# A nanobody interface on programmed cell death protein 5

The nanobody covered a surface of programmed cell death protein 5 formed by two helices and the loop between them. The helices offered hydrophobic side chains bordered by polar and charged ones, while the loop exposed backbone groups for hydrogen bonding. CDR2 lay along this loop, and CDR1 and CDR3 rested mainly against the helices.

Target sequence: MDQLDQKQLEQLKQQQAQKEQMEEIKKSILTQILTPEAKQRLANIKLVKPEKAELIEVQLCQWAKQGKITNQLSEDELIKLLEAAEGQKKQETKVTFQRRKLSSDDDDDI

Starting nanobody: QVKLEESGGGLVQAGRSLRLSCAASEHIFSSFLMGWFRQAPGKERESVAVILWTGRTLSYADSVKGRFTISRDNAKKTLYLQMNSLKPEDTAVYYCAAPTFGPSGGDSWGQGTQVTVSS

All structures and binding outcomes were computed rather than measured. Residues are numbered sequentially along each chain, not by an antibody scheme, and belong to the nanobody unless marked as the target's. Each trial was built on and compared with the baseline, the best design up to that point.

## CDR2 along the target loop

Trial 1 combined Val50Ile and Leu58Ser in CDR2. Val50 had touched target Lys68, while Leu58 lay against target Ile69, Asn71 and Leu73 and paired its backbone with the loop's. Predicted affinity fell sharply. No reliable pose emerged; serine may have been too small and polar to replace leucine, though either substitution could have been responsible.

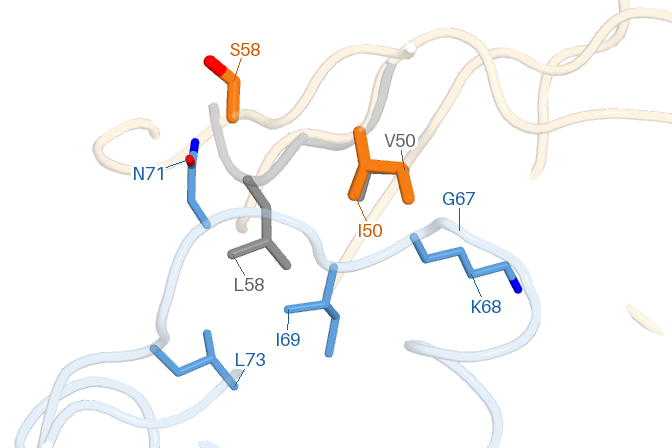
Leu58Ser and Val50Ile are laid onto the baseline pose, with old side chains gray, new ones orange and target residues, including Lys68, Ile69 and Leu73, blue. Only one of the repeated predictions is pictured each time, with dashes for its possible hydrogen bonds; the text goes by what most predictions agree on, which may be fewer bonds.

Trial 2 paired Leu58Asn, at the same loop contact, with Arg56Phe. Arg56 had formed a salt bridge with target Glu77 and a hydrogen bond to the backbone of target Gln72. The variant was a much poorer predicted binder and could not be placed with confidence. Phenylalanine cannot make either polar interaction, and asparagine probably suited the hydrophobic contacts poorly.

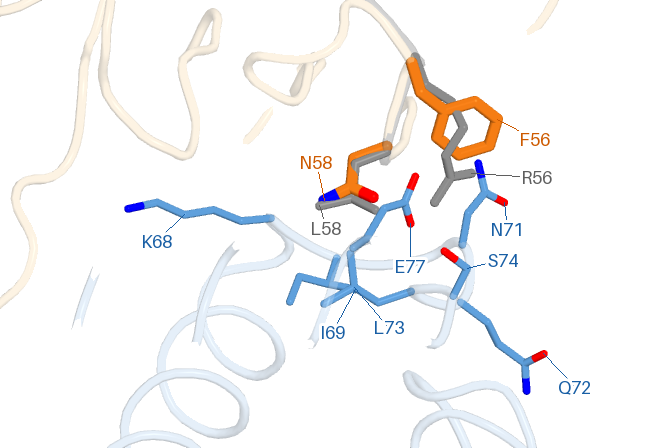
Leu58Asn and Arg56Phe are overlaid on the baseline pose near target Gln72, Leu73 and Glu77.

In trial 3, Arg56Ile replaced the same arginine alongside Ser59Pro. Ser59 had hydrogen-bonded to the backbone of target Gly67 and Lys68. By the model, this design was far less likely to bind. Its pose was uncertain, plausibly because neither new side chain could donate a hydrogen bond to the loop.

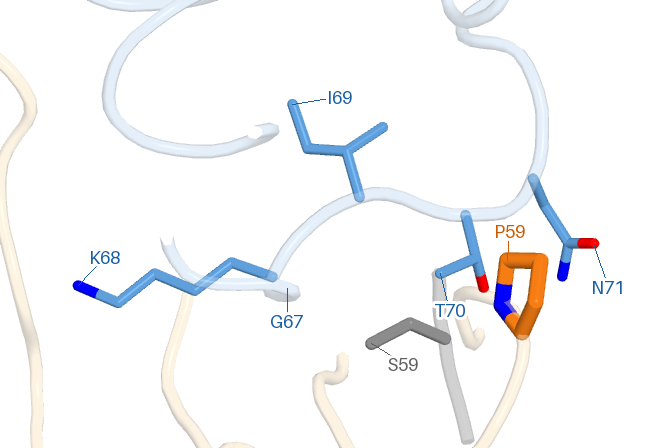
Ser59Pro is overlaid on the baseline pose beside target Gly67, Lys68 and Thr70.

## The helical face and the adjoining loop

Trial 4 made Phe32Pro in CDR1 and Trp53Arg in CDR2. Phe32 had rested on target Trp63 and Leu81, and Trp53 on target Lys80. Predicted affinity dropped steeply, leaving no dependable pose. Losing two aromatic surfaces and bringing a positive charge toward a lysine were both possible causes.

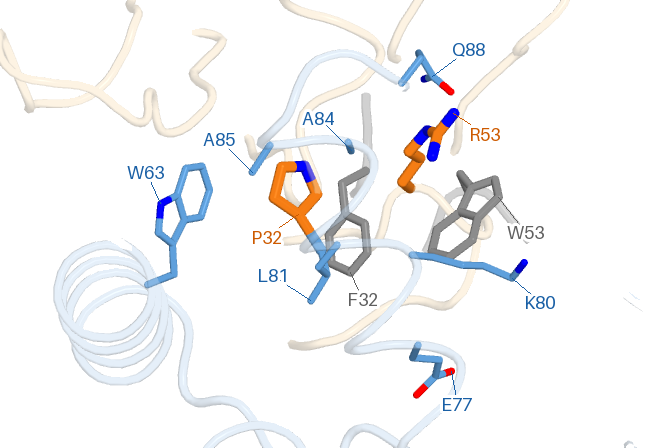
Phe32Pro and Trp53Arg appear with target Trp63, Lys80 and Leu81.

Trial 5 joined Arg56Tyr, at the salt bridge, to Phe101Trp in CDR3, where phenylalanine had contacted target Gln59, Trp63 and Leu81. The result was a far poorer predicted binder with no settled placement. The missing charge or the larger ring at 101 might have accounted for it.

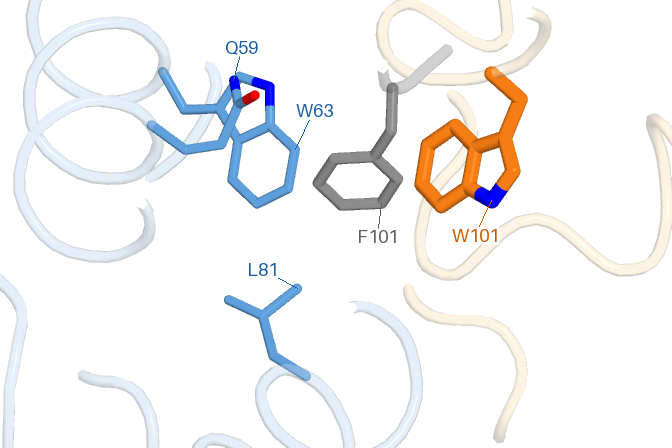
Phe101Trp is laid onto the baseline pose against target Gln59, Trp63 and Leu81.

Trial 6 introduced Thr57His and Thr100Ser. Thr57 had hydrogen-bonded through its backbone to target Asn71, whereas Thr100 had no consistent contact. Predicted affinity rose greatly, and both substitutions entered the baseline. His57 kept the backbone bond, Ser100 grazed target Gln59 and Trp63, and Phe101 left target Trp63 and Leu81 while gaining target Leu55. CDR3 seemed to have resettled, but the contacts did not explain so large a gain.

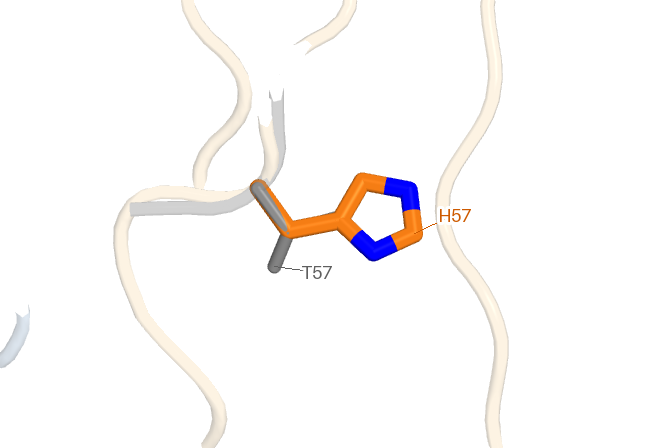
Thr57His is shown with no target residue near enough to draw.

Trial 7 tested Phe32Pro with Phe101Leu. In the new baseline, Phe32 touched target Trp63, Glu77, Lys80 and Leu81, and Phe101 touched target Leu55, Ile56, Gln59 and Ala85. The model rated the variant much less likely to bind and gave no firm pose. Removing both rings may have left too little packing against the helices.

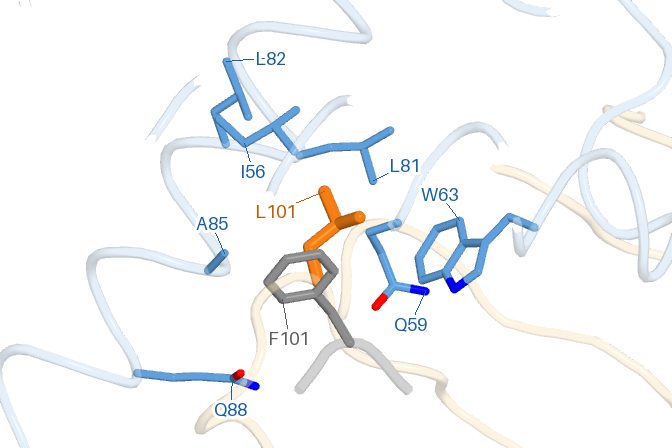
Phe101Leu is shown among target Ile56, Gln59, Trp63 and Ala85.

Trial 8 put Phe32Pro, at that same helical contact, with His57Val, at the backbone bond to target Asn71. Predicted affinity fell heavily. Val57 kept the bond, but Pro32 reached only target Lys80, Leu81 and Ala84, and Leu52 lost target Leu73. Although Phe101 regained target Trp63, proline probably could not replace the broad coverage of Phe32.

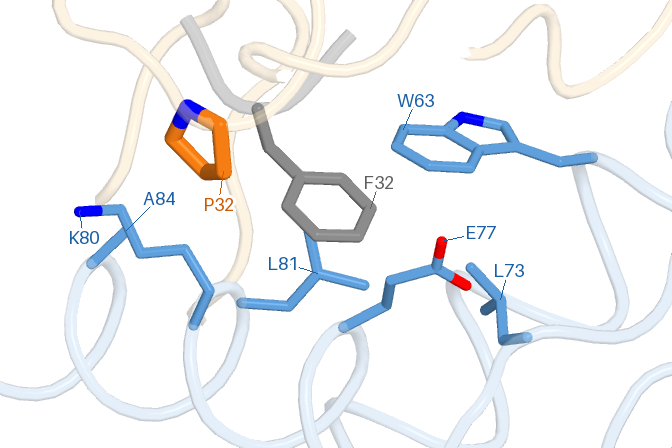
Phe32Pro is drawn with target Trp63, Lys80, Leu81 and Ala84.

Ser59Tyr and Ser104Asn made up trial 9. Ser59 had bonded to the loop backbone and nestled against target Lys68, Ile69 and Thr70; Ser104 only brushed target Glu92. This was a much poorer predicted binder, without a trustworthy pose. Tyrosine was perhaps too bulky for so close an approach to the loop.

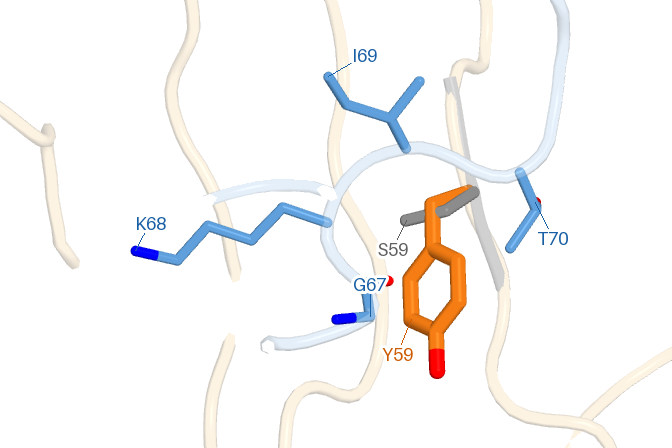
Ser59Tyr is overlaid on the baseline pose along target Gly67 to Thr70.

## CDR3 on the helices and CDR2 on the loop

Trial 10 combined Thr54Ser, at a position without lasting contact, and Phe101Val, whose ring had lain on target Leu55, Ile56, Gln59 and Ala85. The design was a better predicted binder and became the baseline. Ser54 still made no regular contact, while Val101 settled on target Trp63, Leu81, Ala84 and Ala85. Compact valine may have fitted this hydrophobic patch better, although its effect was not isolated.

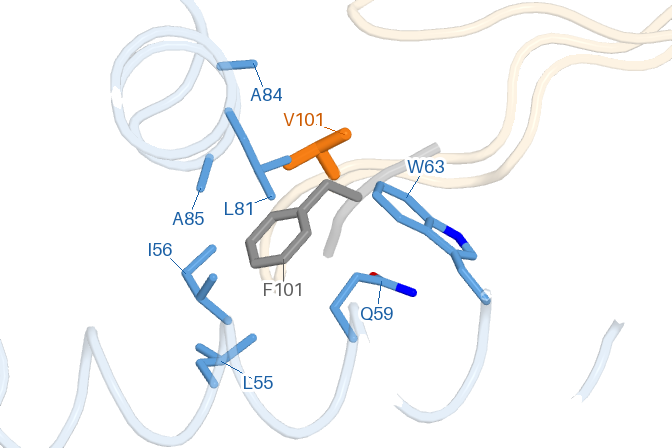
Phe101Val appears among target Leu55, Trp63, Leu81, Ala84 and Ala85.

Trial 11 made Leu33Val and Leu58Phe. Leu33 had touched target Trp63, and Leu58 target Ile69, Asn71 and Leu73. Binding became far less likely by the model, and the pose was unresolved. Both replacements were hydrophobic, which suggested that shape also mattered at one or both sites.

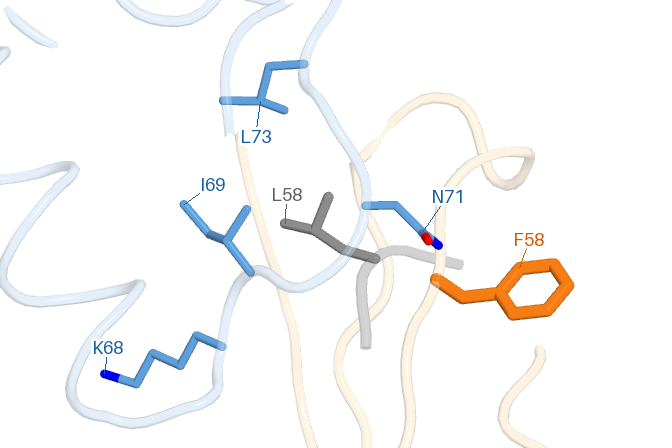
Leu58Phe is laid onto the baseline pose near target Ile69, Asn71 and Leu73.

Trial 12 brought His57Glu and Gly102Leu. His57 had bonded through its backbone to target Asn71, and Gly102 had scarcely reached target Gln59. Predicted affinity rose, and both were carried forward. Glu57 retained its bond, while Leu102 lay against target Ala85, Gln88 and Lys89. The backbones of Leu102 and Ser100 now bonded to target Gln59, and target Gln88 gained a hydrogen bond from Ser100 and contact with Val101. This wider CDR3 footprint was a plausible reason, though Glu57 may have contributed.

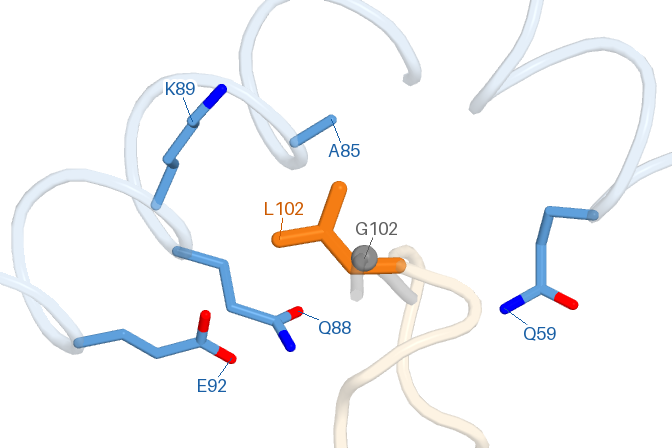
Gly102Leu is shown with target Gln59, Ala85, Gln88 and Lys89.

Trial 13 changed that leucine on the helices through Leu102Val and the loop-bonding serine through Ser59Glu. The variant was a far poorer predicted binder, with no reliable placement. Glutamate cannot donate serine's hydrogen bonds, and valine may have lacked leucine's reach.

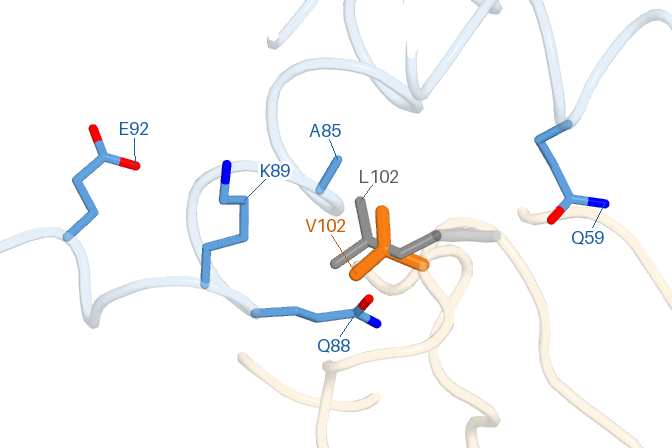
Leu102Val is drawn beside target Gln59, Ala85, Gln88 and Lys89.

Trial 14 coupled Ser59Tyr, again at the loop, with Gly105Asn, where glycine had skimmed target Gln88 and Glu92. Predicted affinity fell markedly. Tyr59 still touched the loop but made no hydrogen bonds to it, and Leu102 lost its bond to target Gln59. New bonds from Asn105 to target Gln88 and from Ser47 to target Gln66 apparently did not compensate.

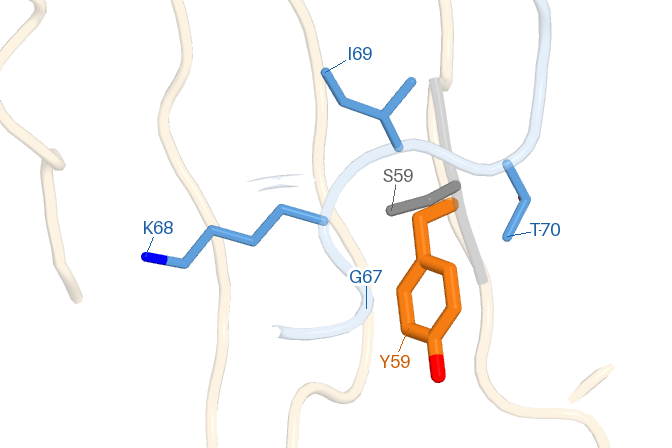
Ser59Tyr appears alongside target Gly67, Lys68, Ile69 and Thr70.

In trial 15, Ser100Arg accompanied Ser104Asp. Ser100 had hydrogen-bonded to target Gln59 and Gln88, and Ser104 had lightly touched target Glu92. The model found this design less likely to bind. Arg100 made only glancing contacts, Val101 lost target Trp63, Ala84 and Gln88, and Asp104 sat near target Glu92. Looser packing and repulsion between negative charges could both have contributed.

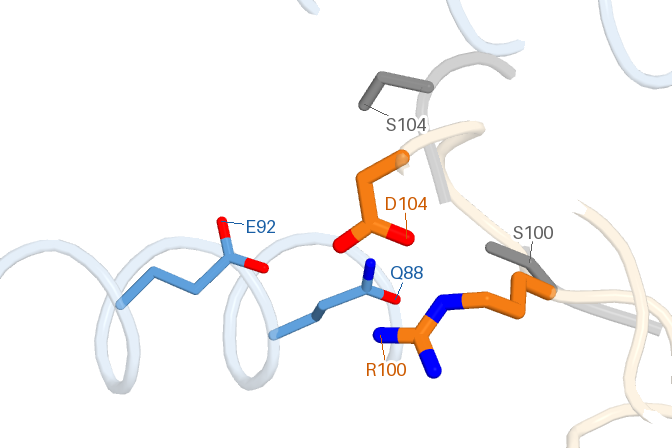
Ser100Arg and Ser104Asp are shown with target Gln88 and Glu92.

Trial 16 tested Pro99Glu and Leu102Trp. Pro99 had leaned on target Lys68, and Leu102 on target Ala85, Gln88 and Lys89. A large fall in predicted affinity followed. Glu99 gained a salt bridge to target Lys68 and a hydrogen bond to target Trp63, but Trp102 touched only target Leu55 and Ala85, and the hydrogen bonds from positions 100 and 102 vanished. Losing proline's rigidity or adding tryptophan's bulk may have distorted CDR3.

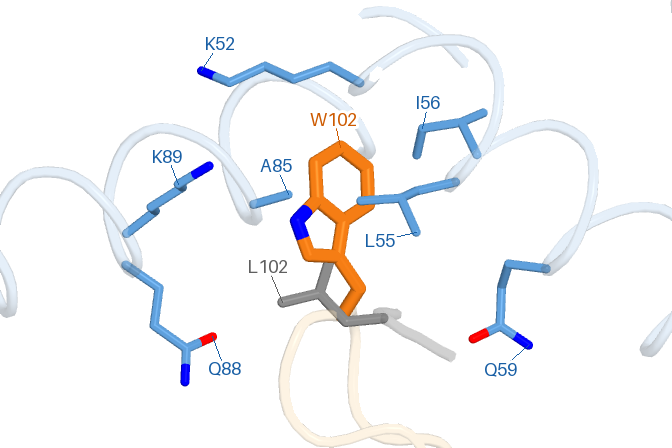
Leu102Trp is drawn among target Leu55, Gln59, Ala85 and Gln88.

## Around target Leu73 and Glu77

Trial 17 combined Leu52Gly and Leu58Phe. Both leucines had touched target Leu73, and Leu52 also met target Glu77. The design was much less likely to bind, by the model, and had no clear pose. Glycine probably removed packing that a larger residue at 58 could not restore.

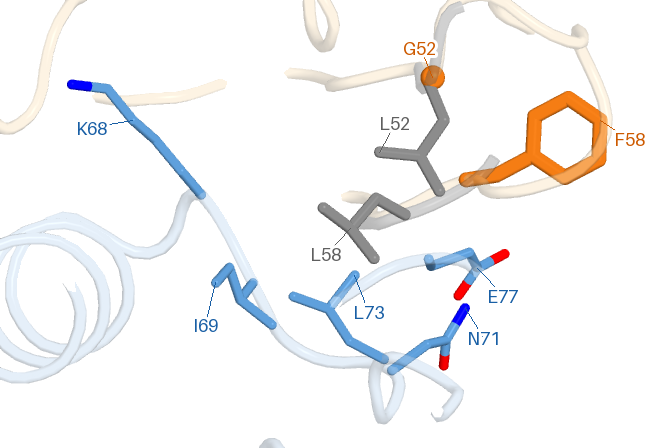
Leu52Gly and Leu58Phe are overlaid on the baseline pose near target Ile69, Leu73 and Glu77.

Trial 18 made Trp53Asn and Arg56His. Trp53 had covered target Glu77 and Lys80, while Arg56 formed its salt bridge to that glutamate. Predicted affinity dropped sharply, and placement was uncertain. The shorter side chains likely preserved neither the packing nor the charge pair.

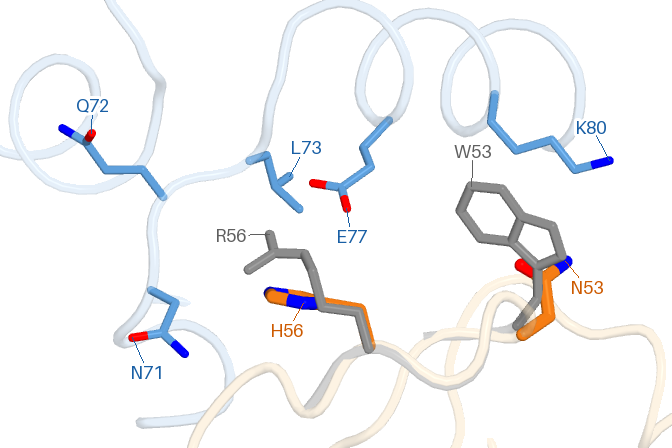
Trp53Asn and Arg56His are laid onto the baseline pose by target Gln72, Glu77 and Lys80.

Trial 19 paired Leu58Phe, where the nanobody's backbone paired with target Thr70 and Asn71, with Ser100Gly, where serine had bonded to target Gln59 and Gln88. It gave a much poorer predicted binder. Phe58 kept leucine's packing partners but lost the backbone pairing, Glu57 and Ser59 lost bonds to target Asn71 and Gly67 respectively, and Gly100 lacked the bond to target Gln88. The ring may have pushed CDR2 out of alignment with the loop.

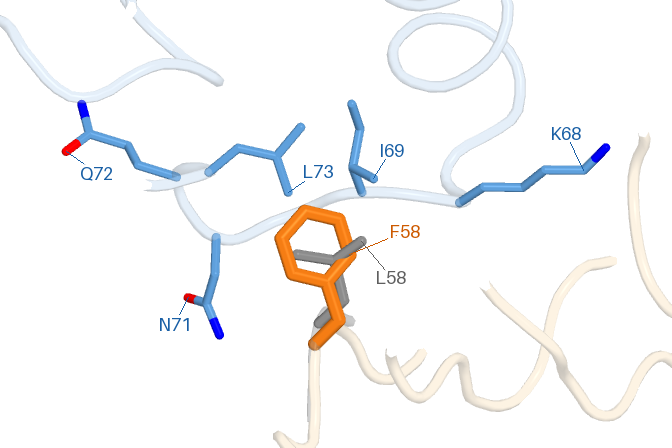
Leu58Phe appears with target Ile69, Asn71 and Leu73.

## The whole interface

The best predicted binder was the design from trial 12, which carried Thr54Ser, Thr57Glu, Thr100Ser, Phe101Val and Gly102Leu. By the model, it was far more likely to bind than the starting nanobody, and its interface was predicted with confidence.

Final nanobody: QVKLEESGGGLVQAGRSLRLSCAASEHIFSSFLMGWFRQAPGKERESVAVILWSGRELSYADSVKGRFTISRDNAKKTLYLQMNSLKPEDTAVYYCAAPSVLPSGGDSWGQGTQVTVSS

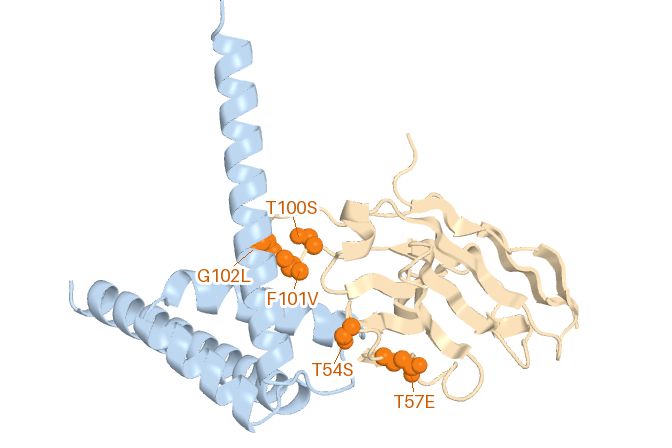
The final complex is shown with the target pale blue, the nanobody pale orange and side chains that differ from the start as orange spheres.

Because substitutions came in pairs, preferences at single positions remain inferences. Along the target loop, the predictions favored leucine at 58 for packing and backbone pairing, a small hydrogen-bond donor at 59, and arginine at 56 for target Glu77. Position 57 bonded through its backbone and accommodated threonine, histidine or glutamate.

On the helices, they favored aromatic Phe32 and Trp53 with aliphatic Leu33 and Leu52. In CDR3, they favored proline at 99, small polar serine at 100, compact valine at 101 against target Trp63 and Leu81, and leucine at 102 reaching target Gln88 and Lys89.

The predictions argued against proline at 32, polar or aromatic residues at 58, replacing Arg56 or Ser59, very bulky side chains at 100 to 102, and a negative charge near target Glu92. They favored extending CDR3's contact with the helices while keeping CDR2's hydrogen bonds to the loop intact.